# Side-chain replacements in a minibinder against a bacterial EVE domain

The starting design is a 74-residue minibinder that lays two helices and an N-terminal loop against a bacterial EVE domain-containing protein.

Target sequence: MARSYFLLKSEPNIWSINQQKIESNKGTLWDGVRNYQAANNLKKMQKGDFCFFYHSNIGKEIVGIVEVIKNAFIDPTDKKKRFVAVQVRFKKMLKKTVSLENIKKKKDLRHLSLIKQSRLSVMPIDSKSWKIINKMSNINK

Starting binder: HNPYAGVDREMAEEFQEALREGVRSRGREFARLIGNGELTEDVRADMLEFYYAVQRHMRRMRKVLESVAEREAQ

Computed backbone of the complex, before any changes:
Amino acid sequence: MARSYFLLKSEPNIWSINQQKIESNKGTLWDGVRNYQAANNLKKMQKGDFCFFYHSNIGKEIVGIVEVIKNAFIDPTDKKKRFVAVQVRFKKMLKKTVSLENIKKKKDLRHLSLIKQSRLSVMPIDSKSWKIINKMSNINK
Amino acid sequence: HNPYAGVDREMAEEFQEALREGVRSRGREFARLIGNGELTEDVRADMLEFYYAVQRHMRRMRKVLESVAEREAQ
């Protein structure tokens, strides 16, 4: 099956890529999602899919990649069993972070929910956009 | 296996200070939005997600601090 790509937002003061990296291959639950659109995007994830890890709020940049290691399941923090969580693990730090400012400058990225929906914490990233952002992260030293 | 073995007390304190600052900053933002009558569904979801993110961090920080204390007691 073709691999799908997503973006996950995390506030670096609350849960940074470095804290995610410490959890290593064990990974962590990505729980606490309470926006229905974000929850629906979690439900689309499959084990082996990759997500950009985006530092929101004071960060405003893509800093790394995590891998989905468990498909969506009922979020244990949700007593009413309405929302879902996934499990993800650290894959890599980007060589060069990719700022929201630079993403906004790319014509081919203008459609991204990252630009259009500032409060959406989980979103799909199409293959073309994934490739463009990865090229931006590998440009020069 | 102890994934927190590389986290010393200074690093743990840095994580805690970052958390406190994040809570203060986002708390001010949420209070402003509520005071301005801007408590939309998106803002409510953002507030709840923030709350659960903090709870997740605190649960893990307990494990980190237990690991630090155990190593320091050796």
């Amino acid at each position: 099956m073709a691999r799908s790509y997503f973006l996950l937002k995390s506030e670096p003061n609350i849960w940074s890529i470095n804290q995610q990296k410490i959890e290593s291959n064990k990974g962590t639950l990505w729980d606490g999602v309470r926006n229905y659109q974000a929850a629906n995007n979690l439900k689309k994830m499959q084990k082996g899919d990759f997500c950009f890890f985006y530092h929101s709020n004071i960060g405003k940049e893509i800093v790394g990649i995590v891998e989905v290691i468990k498909n969506a399941f009922i979020d244990p923090t949700d007593k009413k069993k309405r929302f879902v969580a996934v499990q993800v693990r650290f894959k890599k730090m980007l060589k060069k972070t990719v700022s929201l400012e630079n993403i906004k400058k790319k014509k081919d990225l203008r459609h991204l929910s990252l630009i259009k929906q500032s409060r959406l914490s989980v979103m799909p990233i199409d293959s073309k956009s994934w490739k463009i952002i990865n090229k931006m992260s590998n440009i020069n030293k | 296996h102890n994934p927190y073995a590389g986290v010393d007390r200074e690093m743990a304190e840095e994580f805690q200070e970052a958390l406190r600052e994040g809570v203060r900053s986002r708390g001010r933002e949420f209070a402003r939005l509520i005071g301005n009558g801007e408590l939309t569904e998106d803002v409510r979801a953002d507030m709840l997600e923030f709350y659960y993110a903090v709870q997740r961090h605190m649960r893990r920080m307990r494990k980190v601090l237990e690991s630090v204390a155990e190593r320091e007691a050796q």

The binder's Tyr4 and Phe15 rest on a target helix carrying Gln19, Ile22 and Glu23. Both binder helices meet target Ile14, while salt bridges reach target Glu11, Asp31 and Arg119. All structures and binding outcomes here are computed predictions, not measurements.

Each variant makes replacements in the template, the best binder so far.

## Variant 1

Would arginine in place of Tyr4 and serine in place of Gly22 make a poorer binder?

Yes, a far poorer one is predicted. Tyr4 lay against target Ile22 and hydrogen-bonded to Glu23, while Gly22 grazed target Asn13 and Ile14. The variant cannot be placed reliably, so its contacts are unknown.

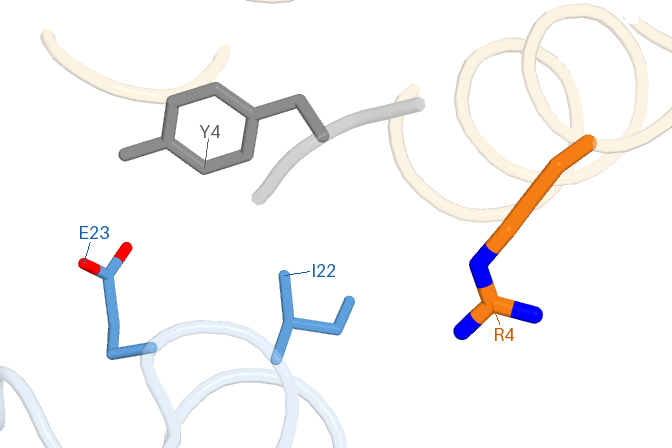
Arginine (orange) in place of Tyr4 (gray), overlaid on the template's pose beside target Ile22 and Glu23 (blue). Dashes in these pictures mark polar contacts in a single prediction; the text follows the consensus of the predictions, so the two can differ.

## Variant 2

How does methionine in place of Leu19 stack up against the template?

It is predicted to come out ahead and becomes the template. Both residues touch target Ile14 and form a backbone hydrogen bond with target Asn13. The unchanged contacts leave the gain unexplained, though flexible methionine may fit more comfortably.

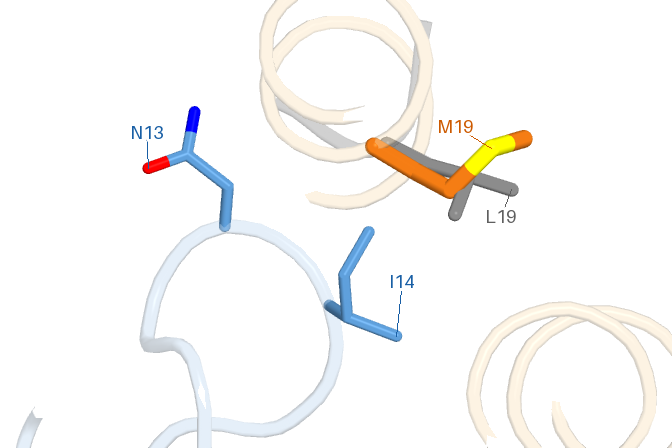
Methionine in place of Leu19, with target Asn13 and Ile14.

## Variant 3

What is expected from methionine in place of Phe15 and histidine in place of Phe50?

Binding is expected to improve, and both carry forward. Met15 keeps target Gln19 but releases Ile22. His50 stays against target Ile14 and adds a hydrogen bond to Glu11, which phenylalanine cannot offer. That bond may help, but neither replacement is tested alone.

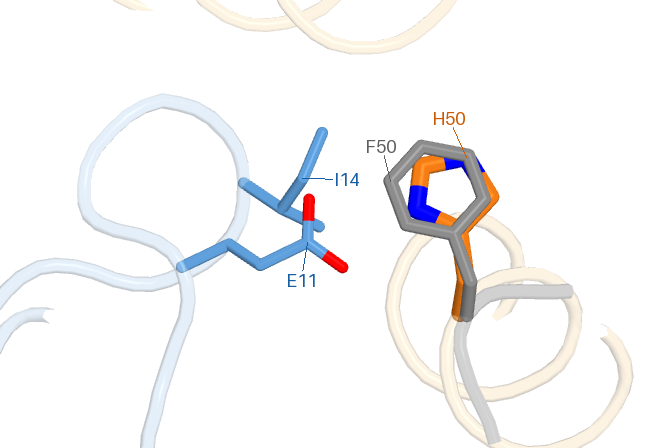
Histidine in place of Phe50, with target Glu11 and Ile14.

## Variant 4

Do threonine in place of Ala18 and valine in place of His57 loosen the binder's hold?

Yes, the predicted hold is greatly reduced. Thr18 loses a backbone hydrogen bond to target Asn13. Val57 touches target Ile14 but cannot reproduce histidine's hydrogen bonds to that residue's backbone and to Gln19. The binder shifts, suggesting these bonds helped position it.

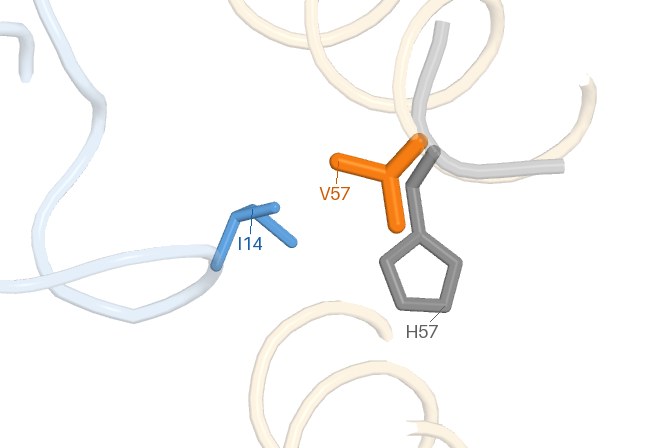
Valine in place of His57 near target Ile14, with the template overlaid on the new pose.

## Variant 5

Suppose asparagine stands in place of Met19 and isoleucine in place of Asp46. Is the binder poorer?

Yes, far poorer by prediction, with no dependable pose. Met19 covered target Ile14, and Asp46 paired with target Arg119. Losing either the nonpolar cover or the charge could be responsible.

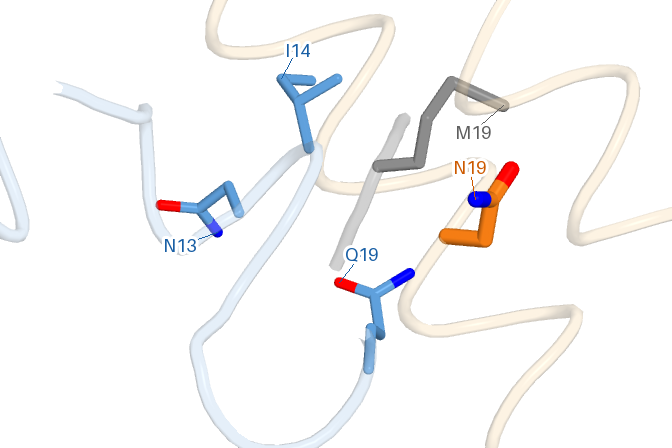
Asparagine in place of Met19, overlaid on the template's pose beside target Asn13, Ile14 and Gln19.

## Variant 6

How does phenylalanine in place of both Met15 and Arg60 compare with the template?

It falls far behind in predicted binding. Phe15 leaves target Gln19 and finds no lasting partner. Phe60 keeps arginine's neighbors but loses its hydrogen bond to target Gln19 and salt bridge to Glu23. Binder Glu29 also parts from target Arg119. Which loss matters is unclear.

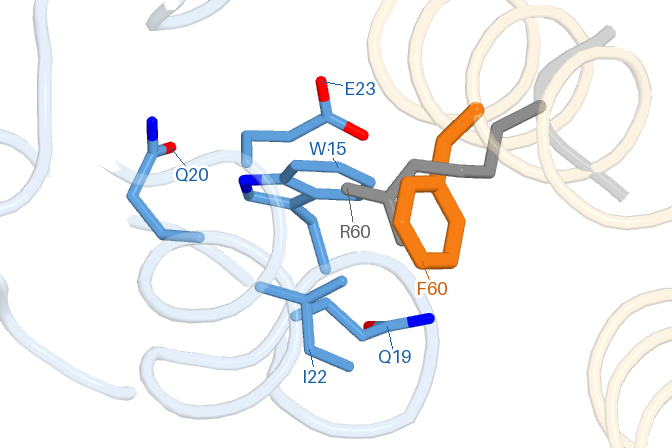
Phenylalanine in place of Arg60, with target Trp15, Gln19, Ile22 and Glu23.

## Variant 7

What outcome is likely with threonine in place of Asp8 and valine in place of Arg60?

Improved binding is predicted, and both join the template. Neither residue at position 8 steadily touches the target. Val60 keeps only target Trp15, giving up Gln19, Ile22 and Glu23, so the contacts do not explain the gain.

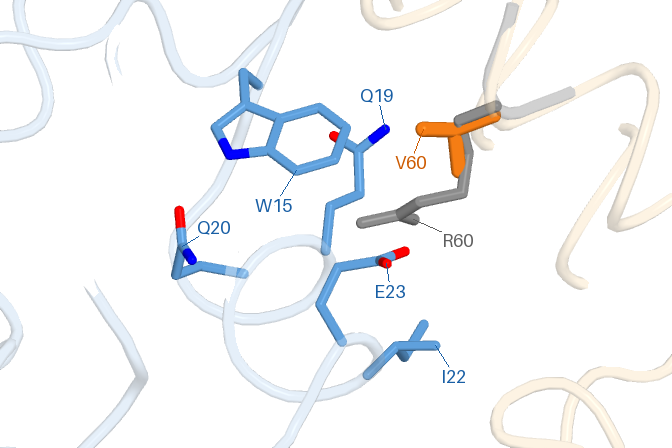
Valine in place of Arg60, with target Trp15, Gln19, Ile22 and Glu23.

## Variant 8

Do leucine in place of Tyr4 and histidine in place of Arg26 weaken the hold?

Yes, the modeled hold weakens sharply, and no trustworthy pose emerges. Leucine lacks tyrosine's hydroxyl for bonding to target Glu23, and mostly neutral histidine is unlikely to keep arginine's salt bridge to target Glu11. Either could matter.

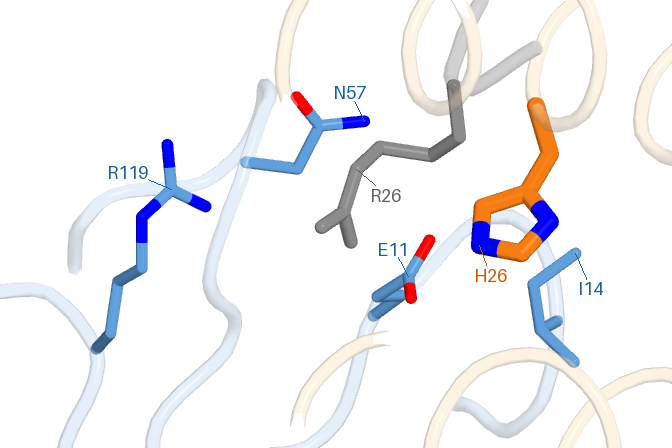
Histidine in place of Arg26, overlaid on the template's pose beside target Glu11 and Arg119.

## Variant 9

Would asparagine in place of Gly22 make a poorer binder?

Yes, a poorer one is predicted. Asn22 presses against target Asn13 and Ile14 and hydrogen-bonds to Glu11, while binder His50 loses its own bond to that glutamate. The new side chain may crowd the site or compete with His50.

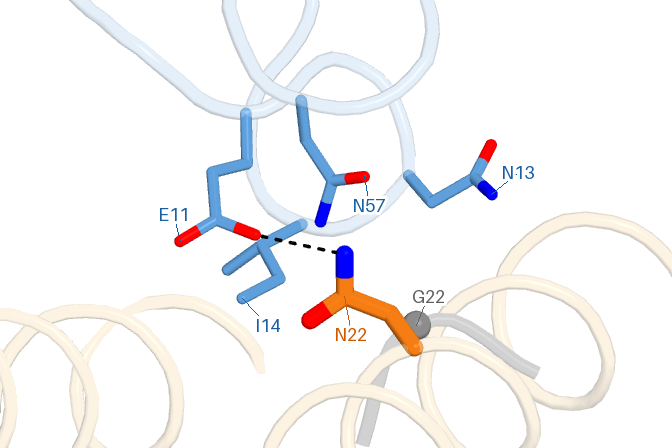
Asparagine in place of Gly22, with target Glu11, Asn13 and Ile14.

## Variant 10

How do alanine in place of Leu33 and aspartate in place of Glu49 measure up?

They trail the template in predicted binding. Position 33 only brushes target Arg119 either way. Asp49 bonds to the backbone of target Arg34 but loses glutamate's contact with Val33 and hydrogen bond to Ser121, perhaps because it is shorter.

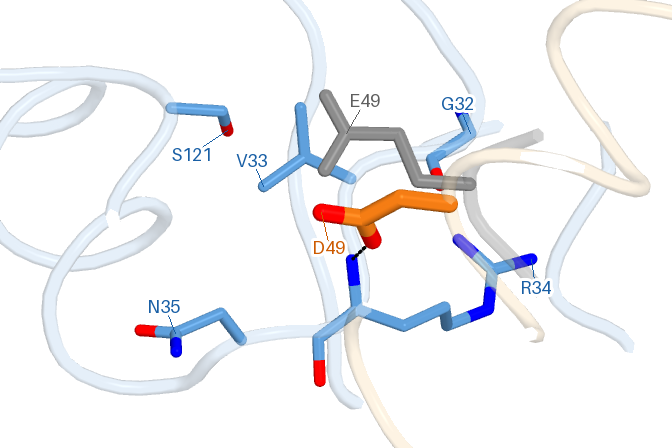
Aspartate in place of Glu49, with target Val33, Arg34 and Ser121.

## Variant 11

What is expected from methionine in place of Arg56?

Comparable binding is expected, and the template stays. Met56 lies against target Trp15 and Thr28, giving up arginine's salt bridge and hydrogen bond to Asp31. Nonpolar contact may compensate, and binder Arg59 still pairs with that aspartate.

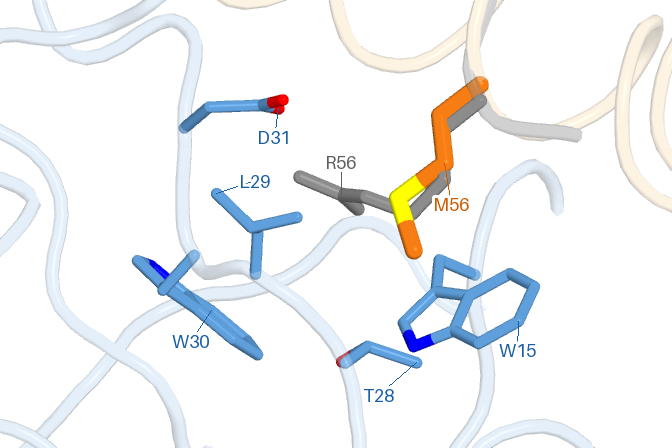
Methionine in place of Arg56, with target Trp15, Thr28 and Asp31.

## Variant 12

Do phenylalanine in place of His50 and arginine in place of Glu66 reduce the hold?

Yes, the predicted hold is reduced. Phe50 still touches target Glu11 and Ile14 but cannot hydrogen-bond to the glutamate. Position 66 has no lasting contact either way, making the lost bond the likelier, though unproven, cause.

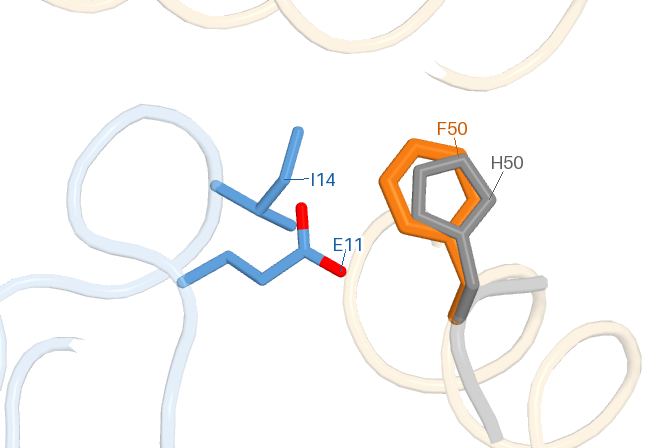
Phenylalanine in place of His50, with target Glu11 and Ile14.

## Variant 13

Suppose glutamine stands in place of both Pro3 and Leu33. Is the binder poorer?

Yes, it is predicted to be. Gln3 hydrogen-bonds to the backbone of target Ile22 and Glu23, where proline made little contact. Gln33, like leucine, skims target Arg119, but binder Glu29 and Val43 lose that arginine, which may outweigh the new bonds.

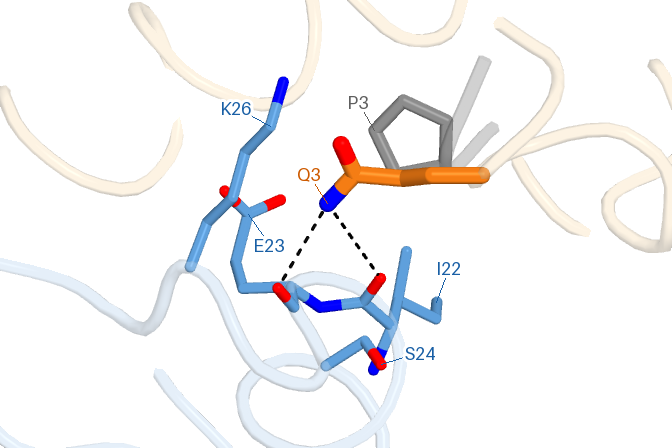
Glutamine in place of Pro3, with target Ile22, Glu23 and Lys26.

## Variant 14

How do leucine in place of Ala18 and arginine in place of Gly22 stack up?

They are predicted to fall far behind. Leu18 keeps target Asn13, and Arg22 gains a salt bridge to target Glu11. However, binder Met15, Arg26 and Asp42 lose packing against the target, suggesting the added bulk disturbs the fit.

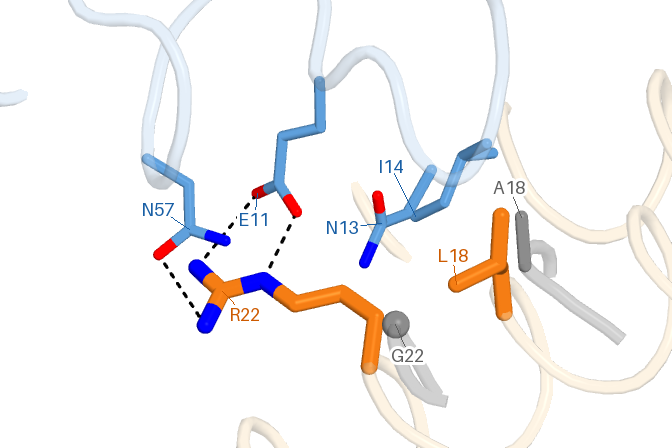
Arginine in place of Gly22 and leucine in place of Ala18, with target Glu11, Asn13 and Ile14.

## Variant 15

What outcome is likely with phenylalanine in place of both Met15 and Val60?

Improved binding is predicted, and both carry forward. Phe15 adds target Ile22 to Gln19, while Phe60 extends from target Trp15 across Gln19, Ile22 and Glu23, plausibly burying more surface. Yet variant 6 fared badly and differs only in having Asp8 rather than Thr8. That position evidently matters, though direct contacts do not show why.

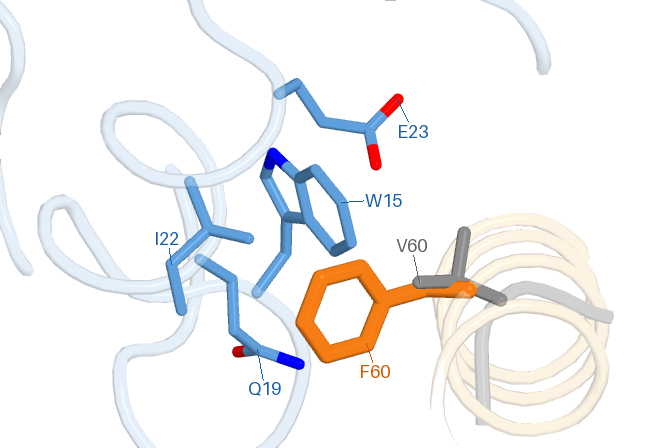
Phenylalanine in place of Val60, with target Trp15, Gln19, Ile22 and Glu23.

## Variant 16

Do histidine in place of Tyr4 and glutamate in place of Asp46 loosen the hold?

Yes, the computed hold is far weaker, and the pose is uncertain. Tyr4 engaged target Ile22 and Glu23, and Asp46 bridged to target Arg119. Both replacements are chemically mild, so exact shape or reach may matter at one or both sites.

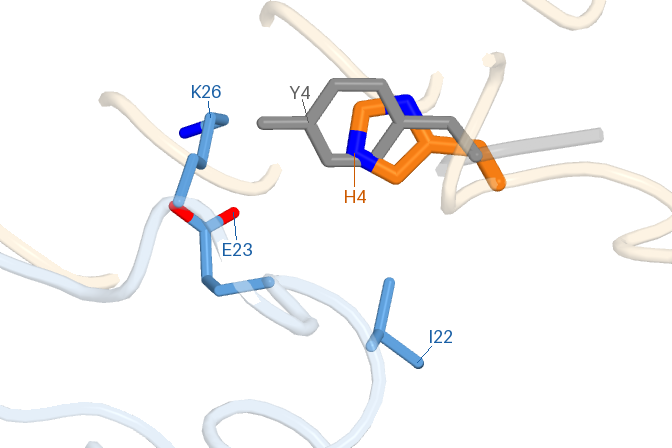
Histidine in place of Tyr4, overlaid on the template's pose beside target Ile22, Glu23 and Lys26.

## Variant 17

Would phenylalanine in place of both His50 and His57 make a poorer binder?

Yes, a much poorer one is predicted, without a reliable placement. The histidines hydrogen-bonded to target Glu11, Gln19 and the Ile14 backbone. Phenylalanine has no ring nitrogens to make those bonds, which probably explains the drop.

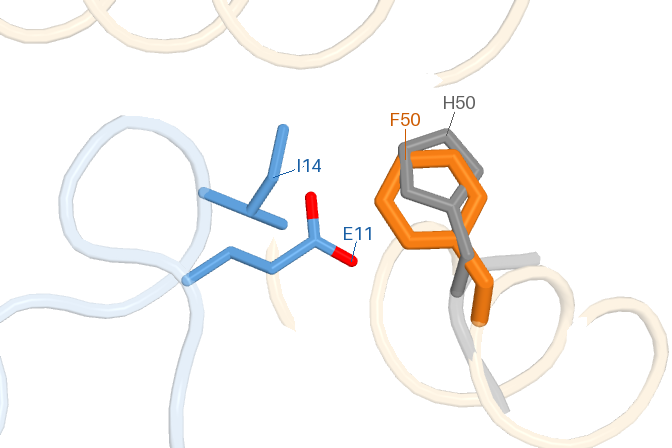
Phenylalanine in place of His50, overlaid on the template's pose beside target Glu11 and Ile14.

## Variant 18

How do glutamate in place of Asp42 and glutamine in place of Ala45 compare with the template?

Predicted binding is roughly level, and the template stays. Gln45 keeps target Arg34 and Asn35 and adds a hydrogen bond to the latter, while Glu42 largely slips off target Arg119. The effects may cancel, or both may be small.

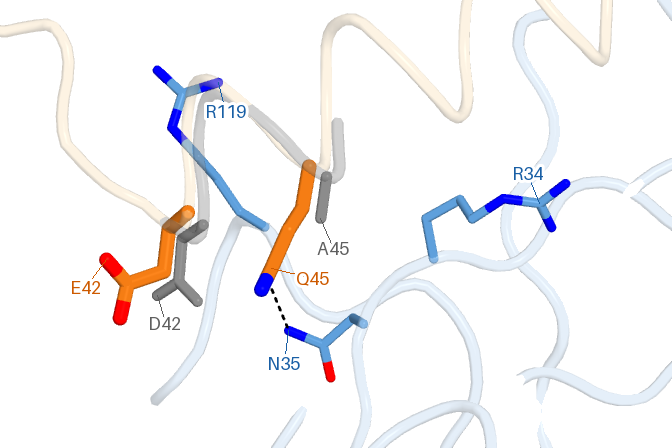
Glutamine in place of Ala45 and glutamate in place of Asp42, with target Arg34, Asn35 and Arg119.

## What this target wants from a binder

Variant 15 ranks best and is predicted to bind far better than the start, from which it differs by Thr8, Met19, His50 and Phe60.

Final binder: HNPYAGVTREMAEEFQEAMREGVRSRGREFARLIGNGELTEDVRADMLEHYYAVQRHMRFMRKVLESVAEREAQ

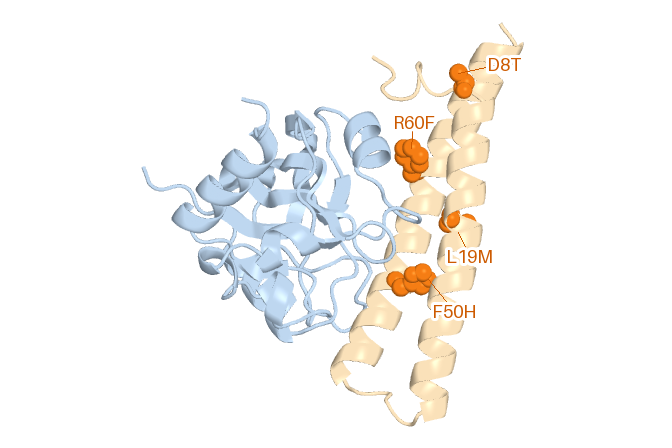
The final complex, with the target pale blue, the binder pale orange and side chains that differ from the start as orange spheres.

Around target Glu11 and Ile14, the predictions favor methionine at binder position 19, hydrogen-bonding histidines at 50 and 57, arginine at 26, and small residues at 18 and 22. Along the target helix they favor aromatic cover from binder Tyr4, Phe15 and Phe60, with the phenylalanine pair accompanied by Thr8. They also favor acidic Glu29 and Asp46 facing target Arg119, and Glu49 reaching target Ser121. Binder positions 42, 45 and 56 appear more tolerant.

The predictions disfavor enlarging Gly22, replacing Tyr4 or Asp46, and making either interface histidine nonpolar, although most of this evidence comes from paired replacements. They also caution against adding a polar contact that displaces existing ones.